# Editing a minibinder against 3-oxoacyl-ACP reductase

The target is 3-oxoacyl-ACP reductase from Mycolicibacterium gadium, and the chain used here may be just one domain of it.

Target sequence: MTVCVLGAAGGLAQHIAAEFDTSAIGLDDELPNECDGVIVVVGESPGPAPRPIKDMSESEWRDTAETAAFRVMRVFQRARVVTLARRGNIVVVAPSIGLVGGPELSHYVSGIEAIRALAKSAARQWAPEQISVNLIVVPLELVAGGVGELARHVGSAARKDADLADAVVRAVKFLLSGAGPGLTGSTLVVDGGAVMVP

The site lies near the end of this chain, where a helix leads through a loop into a strand. Facing it is a minibinder of 80 residues.

Starting sequence: GDGDDDDDSPASRKLIRETVEFLKGFSPDSVIRILRQLYEDNALSRNQTIRVIQRMADDGLLTPAEAEYVLREIEEFFNS

Here is the predicted structure of the unmutated complex.
């Protein structure tokens, strides 16, 4: 199995990559010619930086929310090319806060939810080609370390972070296996109960 | 199985095993939440969902009380 993991070095992406005997690469880096799986960890850079909606400038919005979505769209273009021959799987790992939002994180969560929307569209578009696209959402602190000042914006599931990182790996393996044929366009919540979806 | 529900096919047994492996170590409430989502997304049938819970109990990943709780919540969800 050839798996490519995109994201920040030394973070969750590297933890996932190590379980597949590889190293995380940057979101703009070249992919191998053919992959069984492409794993993209998002929300690490730029990380969350609180900003009230009333103070948000056009350039701040563009440079965070819009840029995040665009970079992943470009990743998806390349990921389709390298997964097509293997009927491969694309997995986005994202902060669960995108599902519910957080005070002063509108730009951050909007980028994440735009990526989720992109993933759903790609899943439907590429299903006839047997390429799956799914999301795993995880606690923000697992993706963006050093979130102390953000505590009021996220749940309190920071304990057992190592256990949750291993749970994310198992979720990735579940999605990449043949055990989930036809699972596409889904969002798996692996967040230790931090997100309460009404 | 019941009607067009999957039964003890090799593919069904593999899916159940891999789902149990994914859910290993999750709390009962997390197991409930994830299984509901997999069912709603058509990754698991009703019978496969129940068999995952039974297998987790058989493997000691859920206590008998936890498995009963999870089964009750899942069955209520199926019939809600």
């Amino acid at each position: 199995m050839t798996v490519c993991v995109l994201g920040a070095a030394g973070g969750l992406a590297q933890h996932i990559a190590a379980e597949f005997d590889t190293s995380a690469i940057g979101l703009d880096d070249e992919l191998p010619n053919e992959c069984d799986g492409v794993i993209v960890v998002v929300g690490e850079s730029p990380g969350p930086a609180p900003r009230p909606i009333k103070d948000m400038s056009e350039s701040e919005w563009r440079d965070t929310a819009e840029t995040a979505a665009f970079r992943v769209m470009r990743v998806f273009q390349r990921a389709r090319v390298v997964t097509l021959a293997r009927r491969g799987n694309i997995v986005v790992v994202a902060p669960s806060i995108g599902l519910v939002g957080g005070p002063e994180l509108s730009h951050y969560v909007s980028g994440i939810e735009a990526i989720r929307a992109l993933a759903k569209s790609a899943a439907r578009q590429w299903a006839p080609e047997q390429i799956s696209v799914n999301l795993i959402v995880v606690p923000l602190e697992l993706v963006a370390g050093g979130v102390g000042e953000l505590a009021r914006h996220v749940g309190s599931a920071a304990r057992k972070d190592a256990d949750l990182a291993d749970a994310v790996v198992r979720a990735v393996k579940f999605l990449l296996s043949g055990a989930g044929p036809g699972l596409t366009g889904s969002t798996l919540v692996v967040d230790g109960g931090a997100v309460m979806v009404p | 199985g019941d009607g067009d529900d999957d039964d003890d096919s090799p593919a069904s047994r593999k899916l159940i095993r891999e789902t149990v492996e994914f859910l290993k170590g999750f709390s009962p409430d997390s197991v409930i939440r994830i299984l509901r989502q997999l069912y709603e997304d058509n990754a698991l049938s009703r019978n496969q969902t129940i068999r995952v819970i039974q297998r987790m109990a058989d493997d000691g990943l859920l206590t008998p009380a936890e498995a009963e709780y999870v089964l009750r919540e899942i069955e209520e969800f199926f019939n809600s």

The target's helix presents Ala167, Arg170, Ala171, Phe174 and Ser177, its loop includes Ala179 and Leu183, and its strand runs from Ser186 to Val190. The binder's first helix lies against the target's helix, while its second reaches the strand.

All structures and outcomes here are predictions, with no measured affinities behind them. Each variant is made from, and compared with, the best design so far, called the template.

## Glu18 to Leu and Phe22 to His

What happens when the binder's first helix takes leucine at 18 and histidine at 22? The variant is expected to be a much weaker binder.

In the template, Glu18 hydrogen-bonds to the target's Ser177, and Phe22 nestles among the target's Arg170, Ala171, Phe174, Leu188 and Val190. The variant cannot be placed reliably. Histidine is probably too polar for this greasy patch, though either edit could contribute.

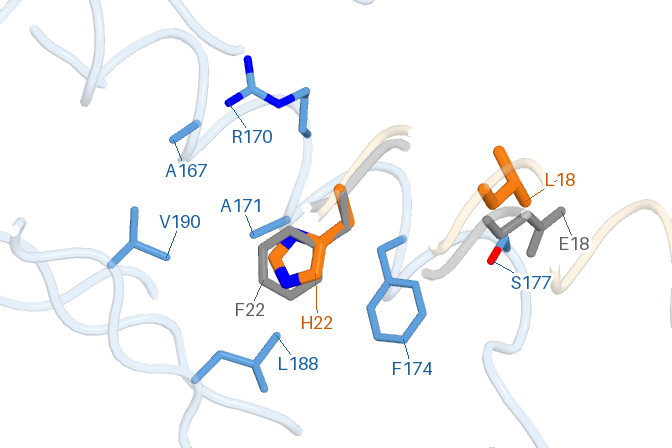
Phe22 to His and Glu18 to Leu, with old side chains in gray, new ones in orange, and target residues including Phe174 and Ser177 in blue. In every panel, a dashed line is a polar contact in that particular model; the text follows the consensus of the predictions, so the two can differ.

## Lys14 to Thr and Phe22 to Pro

How about threonine at 14 and proline at 22? Much weaker binding is predicted.

The binder's Lys14 only grazes the target's Gly178 and Ala179, so suspicion falls on proline, which removes the aromatic ring and tends to distort helices. No dependable bound structure emerges to check this.

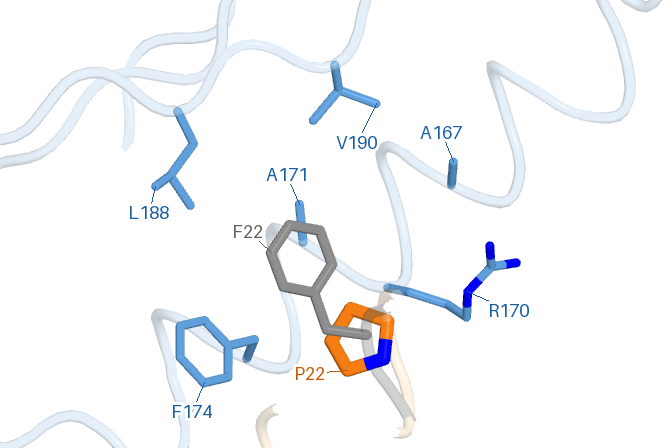
Phe22 to Pro, overlaid on the template's pose, near the target's Arg170, Phe174 and Leu188.

## Glu18 to Gly and Arg33 to Ser

What follows from shortening Glu18 to Gly and, in the second helix, Arg33 to Ser? Expected binding is about the same, and the template stays.

The hydrogen bond to the target's Ser177 disappears, leaving Gly18 brushing Phe174. Ser33 gives up arginine's faint contacts around the target's Val189 and Gly193, and the binder shifts. Neither original side chain seems essential here.

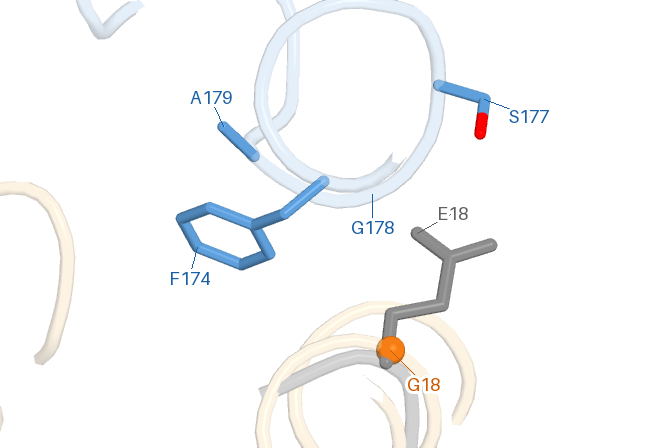
Glu18 to Gly beside the target's Phe174, Ser177 and Ala179.

## Phe22 to Asp, Gln37 to Leu and Leu38 to Met

Where do aspartate at 22, leucine at 37 and methionine at 38 lead? They are expected to make a far weaker binder.

In the template's second helix, Gln37 hydrogen-bonds to the backbone of the target's Thr187, and Leu38 rests on its Phe174. The variant has no reliable placement. Burying a charge where Phe22 sat is probably costly, and leucine cannot supply glutamine's side-chain hydrogen bond.

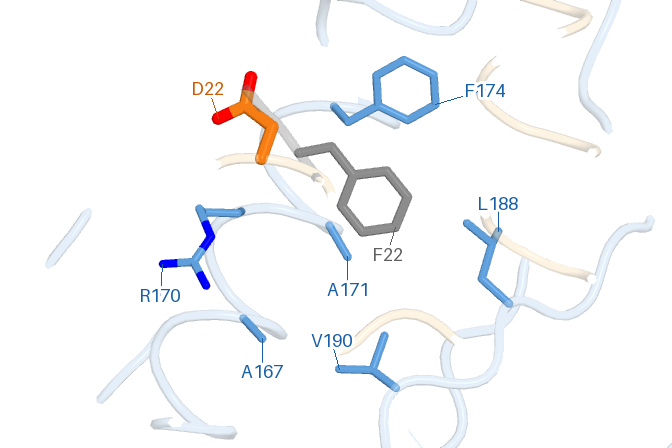
Phe22 to Asp among the target's Ala171, Phe174 and Leu188.

## Leu38 to Met and Asp41 to Glu

What do methionine at 38 and glutamate at 41 do in the second helix? The prediction is a much weaker binder.

Met38 still lies against the target's Phe174, and Glu41 keeps the hydrogen bond to its Ser186, so the contacts do not explain the loss. Both new side chains are more flexible and may cost more to hold still.

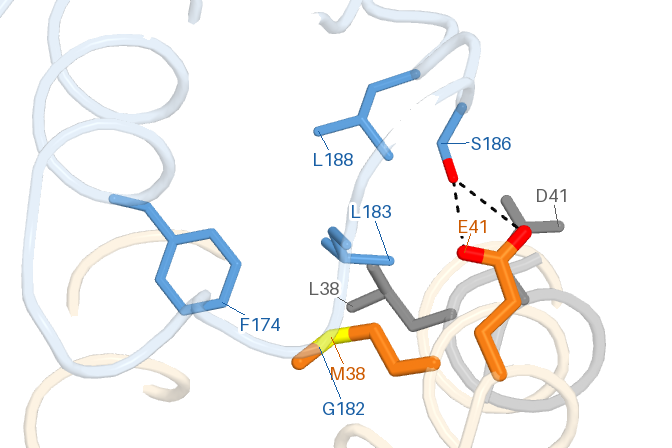
Asp41 to Glu and Leu38 to Met with the target's Phe174, Leu183 and Ser186.

## Phe26 to Met, Asp41 to Leu and Ala43 to Val

How does the binder fare with methionine at 26, leucine at 41 and valine at 43? It is expected to be a much stronger binder, and all three edits enter the template.

Leu41 trades a hydrogen bond with the target's Ser186 for packing against it. In the binder's loops, Val43 keeps alanine's contact with the target's Leu183 and also reaches Phe174, while Met26 only skims Ala167, where phenylalanine packed. The binder's Gln37 loses its bond to Thr187.

Removing a charge and adding nonpolar surface near the target's Leu183 plausibly helps, but no edit can be credited alone.

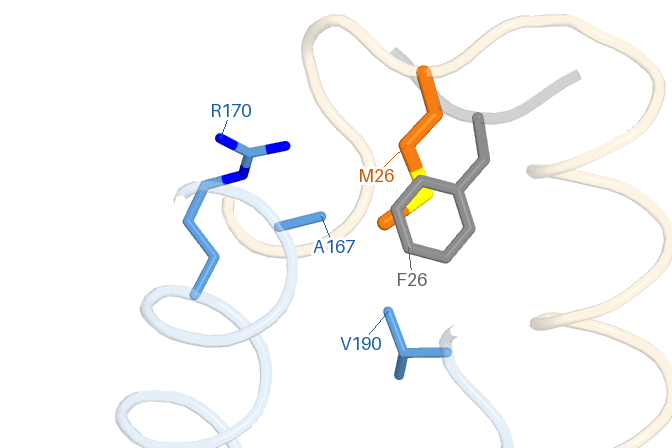
Phe26 to Met near the target's Ala167, Arg170 and Val190.

## Thr19 to Ile, Lys24 to Leu and Ser30 to Lys

What if this template receives isoleucine at 19, leucine at 24 and lysine at 30? Predicted binding becomes far weaker.

Beforehand, Thr19 and Ser30 lightly touch the target's Phe174 and Gly192 respectively, and the backbone of loop residue Lys24 bonds to the target's Arg170. Lysine at 30 might crowd the target's loop, but without a trustworthy pose the cause stays open.

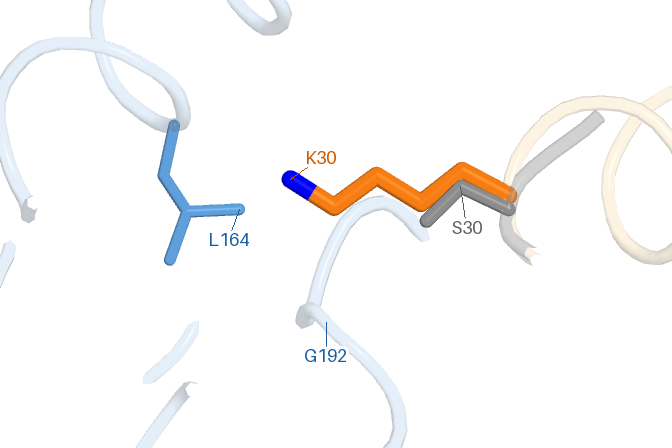
Ser30 to Lys near the target's Leu164 and Gly192.

## Glu18 to Leu, Phe22 to Leu and Arg33 to Tyr

What comes of leucines at 18 and 22 with tyrosine at 33? This variant is expected to be a weaker binder.

Leu18 lies against the target's Phe174 and Ser177, as glutamate does in the template. Tyr33 exchanges contact with the target's Gly193 for packing on Val189 and a hydrogen bond to the Val195 backbone. Leu22 holds on to the target's helix but loses Leu188 on the strand, suggesting that leucine has suitable chemistry but too little reach.

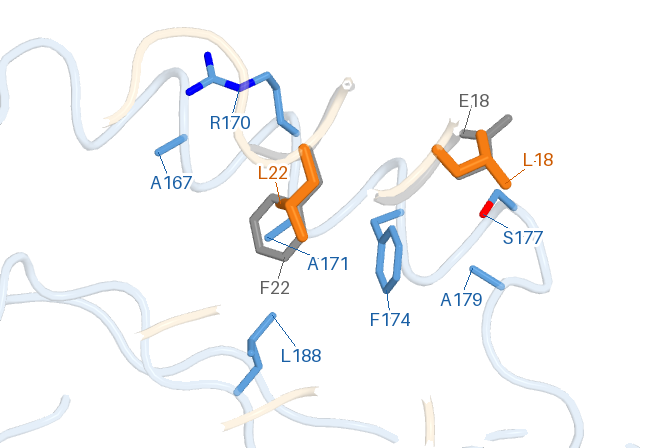
Phe22 to Leu and Glu18 to Leu with the target's Phe174, Ser177 and Leu188.

## Lys14 to Tyr, Phe22 to Asn and Leu41 to Asn

And tyrosine at 14 with asparagines at 22 and 41? A much weaker binder is expected.

The template's Lys14 hydrogen-bonds to the backbone of the target's Ser177, while Phe22 and Leu41 pack against the target's helix and strand. The variant finds no convincing pose, perhaps because small polar amides replace both nonpolar side chains.

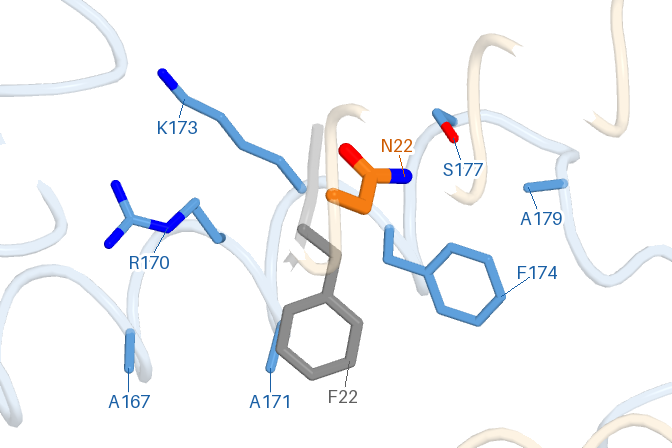
Phe22 to Asn near the target's Arg170, Ala171 and Phe174.

## Arg33 to Tyr and Gln37 to Met

How does the second helix respond to tyrosine at 33 and methionine at 37? Binding is predicted to be much weaker.

In the template, Arg33 meets the target's Gly193, and Gln37 lies along its Leu188 and Val189, hydrogen-bonding to the Val189 backbone. Methionine cannot replace an amide as a partner for that backbone. This is a plausible cause, though the variant's own placement is uncertain.

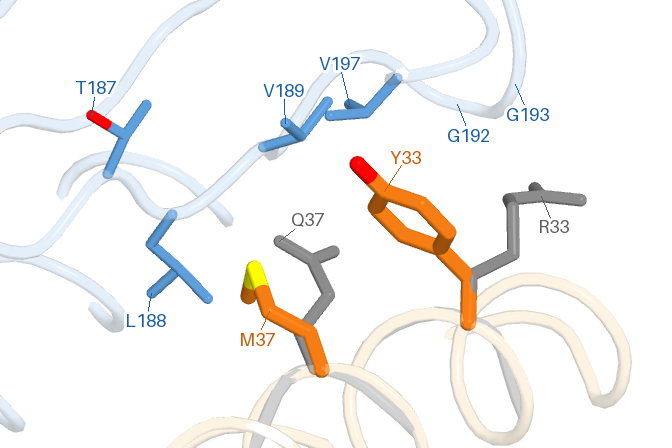
Arg33 to Tyr and Gln37 to Met, overlaid on the template's pose, beside the target's Leu188, Val189 and Gly193.

## Leu15 to Met, Lys24 to Asp and Gln37 to Val

What is the effect of methionine at 15, aspartate at 24 and valine at 37? Together they are expected to give a far weaker binder.

The template's Leu15 sits on the target's Phe174 and Ala179, Lys24 bonds through its backbone to Arg170, and Gln37 holds the strand. No reliable complex is modelled. Valine lacks glutamine's amide and suits helices less well, but the other edits may share the blame.

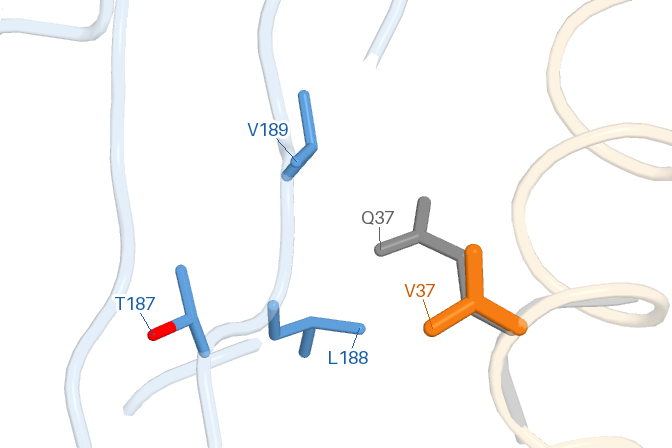
Gln37 to Val, overlaid on the template's pose, beside the target's Thr187, Leu188 and Val189.

## Ser30 to Gly and Arg33 to Ser

What happens with glycine at 30 and serine at 33? The variant is expected to be a stronger binder, and both edits are carried forward.

Gly30 brushes the target's Gly193 as well as Gly192. Ser33 makes only glancing contacts where arginine packed on Gly193, and the binder's Phe22 loses its backbone bond to Arg170. These contacts do not explain the gain, though small residues may fit more easily beside this loop. Arg33 to Ser brought no gain when paired with Glu18 to Gly, so its own contribution is unclear.

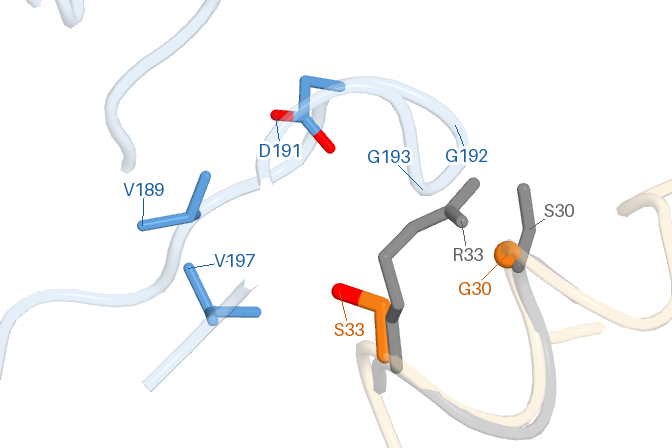
Arg33 to Ser and Ser30 to Gly opposite the target's Asp191, Gly192 and Gly193.

## Met26 to Leu, Ser33 to Leu and Leu41 to Arg

Where do leucines at 26 and 33 and arginine at 41 take the design? Its expected binding is much weaker.

Leu26 remains marginal at the target's Ala167, and Leu33 gains packing on Val189 and Met196. Arg41 keeps leucine's contacts with the target's Leu183 and Ser186, adding hydrogen bonds to Ser186 and the Thr187 backbone. Elsewhere, the binder's Phe22 gains Val190 and its Glu18 loses Ser177. The new bonds may not repay the cost of partly burying a charge.

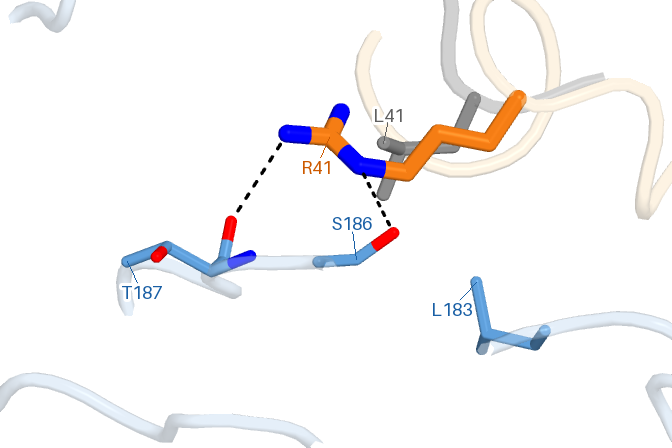
Leu41 to Arg with the target's Leu183, Ser186 and Thr187.

## Phe22 to Trp and Ser33 to Tyr

What about tryptophan at 22 and tyrosine at 33? The result is predicted to be a much weaker binder.

Trp22 touches the same target residues as phenylalanine. Tyr33 goes beyond serine's light touch, hydrogen-bonding to the target's Asp191 and pressing on Gly193 and Ala194. However, the binder's Gln37 loses Leu188 and its Leu41 loses Leu183, so the added bulk may disturb the seating of the second helix.

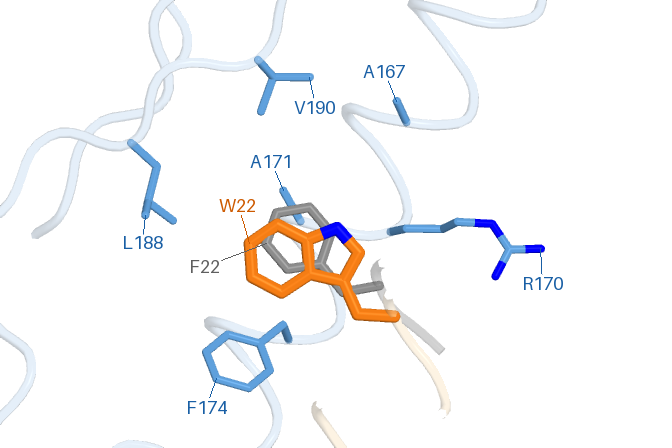
Phe22 to Trp among the target's Arg170, Ala171, Phe174 and Leu188.

## Phe22 to Ala and Ser33 to Tyr

And if tyrosine at 33 comes with alanine at 22? This too is expected to be a far weaker binder.

The variant cannot be positioned with confidence. A methyl group probably leaves empty the space that Phe22 fills between the target's Phe174 and Leu188, although Tyr33, shared with the previous variant, may also hurt.

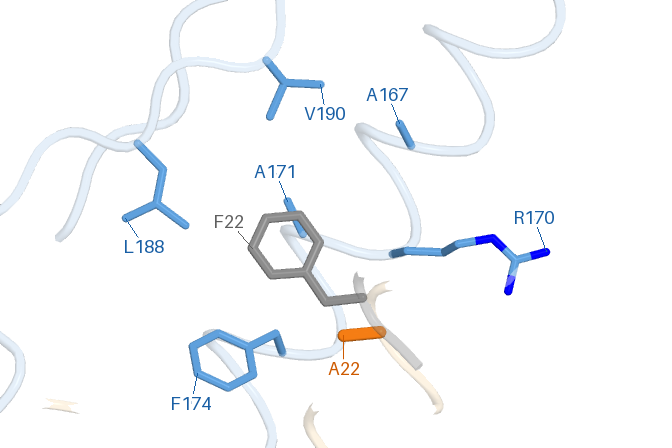
Phe22 to Ala near the target's Ala171, Phe174 and Leu188.

## Ala11 to Val, Leu15 to Phe and Glu21 to Leu

How do valine at 11, phenylalanine at 15 and leucine at 21 suit the first helix? Weaker binding is expected.

Position 11 still has no lasting contact, and 21 still only grazes the target's Arg170. Phe15 adds the target's Gly180 to leucine's contacts, and Phe22 regains its backbone bond to Arg170. But the binder's Lys14 loses its bond to Ser177 and Glu18 leaves Phe174, perhaps because the new ring displaces them.

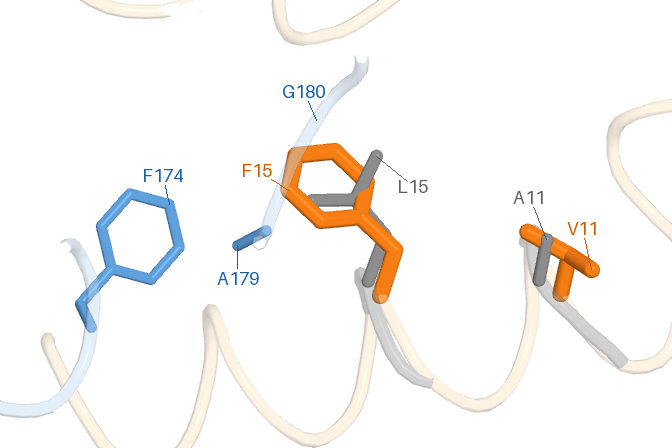
Leu15 to Phe and Ala11 to Val with the target's Phe174, Ala179 and Gly180.

## Glu40 to Gln and Phe77 to Tyr

What do glutamine at 40 and tyrosine at 77 bring? Predicted binding is essentially unchanged, and the template is kept.

These positions, in the binder's second and fourth helices, make no persistent target contact before or after, which fits the outcome.

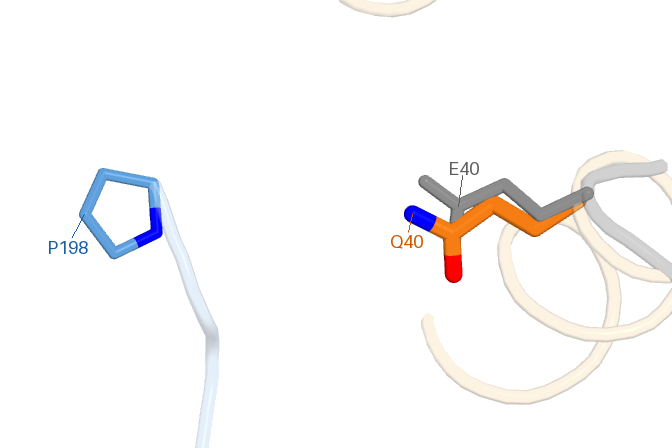
Glu40 to Gln with the target's Pro198.

## Glu18 to Lys and Lys24 to Glu

What results from reversing charges, with lysine at 18 and glutamate at 24? The variant is expected to bind about as well as the template, and is not adopted.

Lys18 lies against the target's Phe174, Ser177 and Ala179 just as glutamate does, suggesting that charge matters little there. Glu24 turns a faint contact with the target's Arg170 into a hydrogen bond through its own backbone, while the binder's Leu41 loses Leu183.

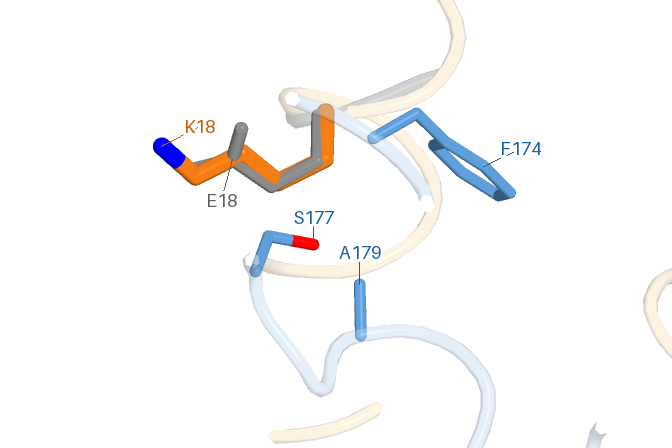
Glu18 to Lys beside the target's Phe174, Ser177 and Ala179.

## What this target wants from a binder

The best design carries Phe26 to Met, Ser30 to Gly, Arg33 to Ser, Asp41 to Leu and Ala43 to Val. It is expected to be a much stronger binder than the start, and its interface is modelled with confidence.

Final sequence: GDGDDDDDSPASRKLIRETVEFLKGMSPDGVISILRQLYELNVLSRNQTIRVIQRMADDGLLTPAEAEYVLREIEEFFNS

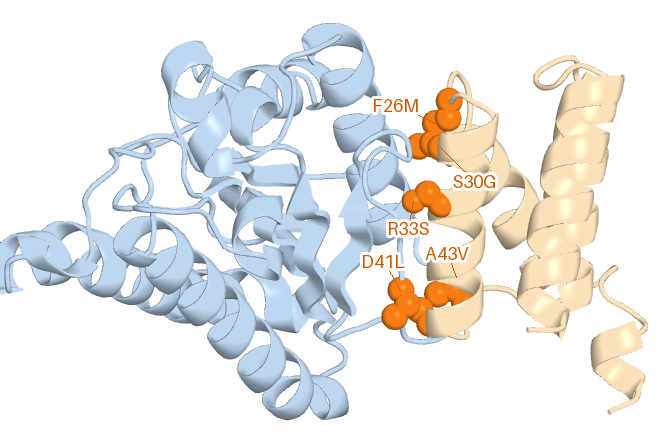
The whole final complex, with the target in pale blue, the binder in pale orange, and side chains that differ from the start as orange spheres.

The predictions favor nonpolar cover over the target's Phe174, Leu183 and Leu188. The binder's Leu15, Phe22 and Leu38 gather around Phe174, with Phe22 bridging to Leu188, while Leu41 and Val43 cover Leu183. Every variant that replaces Phe22 is predicted to be weaker, although each carries other edits too.

Around this patch, the favored design hydrogen-bonds to the target's backbone, from Gln37 to Val189 and from Lys14 to Ser177. Binder position 18 also packs at the interface but appears tolerant, and small residues are favored at 30 and 33.

The predictions argue against polar, smaller or larger replacements at 22, a charge at 41, loss of the amide at 37, and bulky nonpolar or aromatic residues at 33. They also caution against gaining new contacts at the edge while giving up established ones.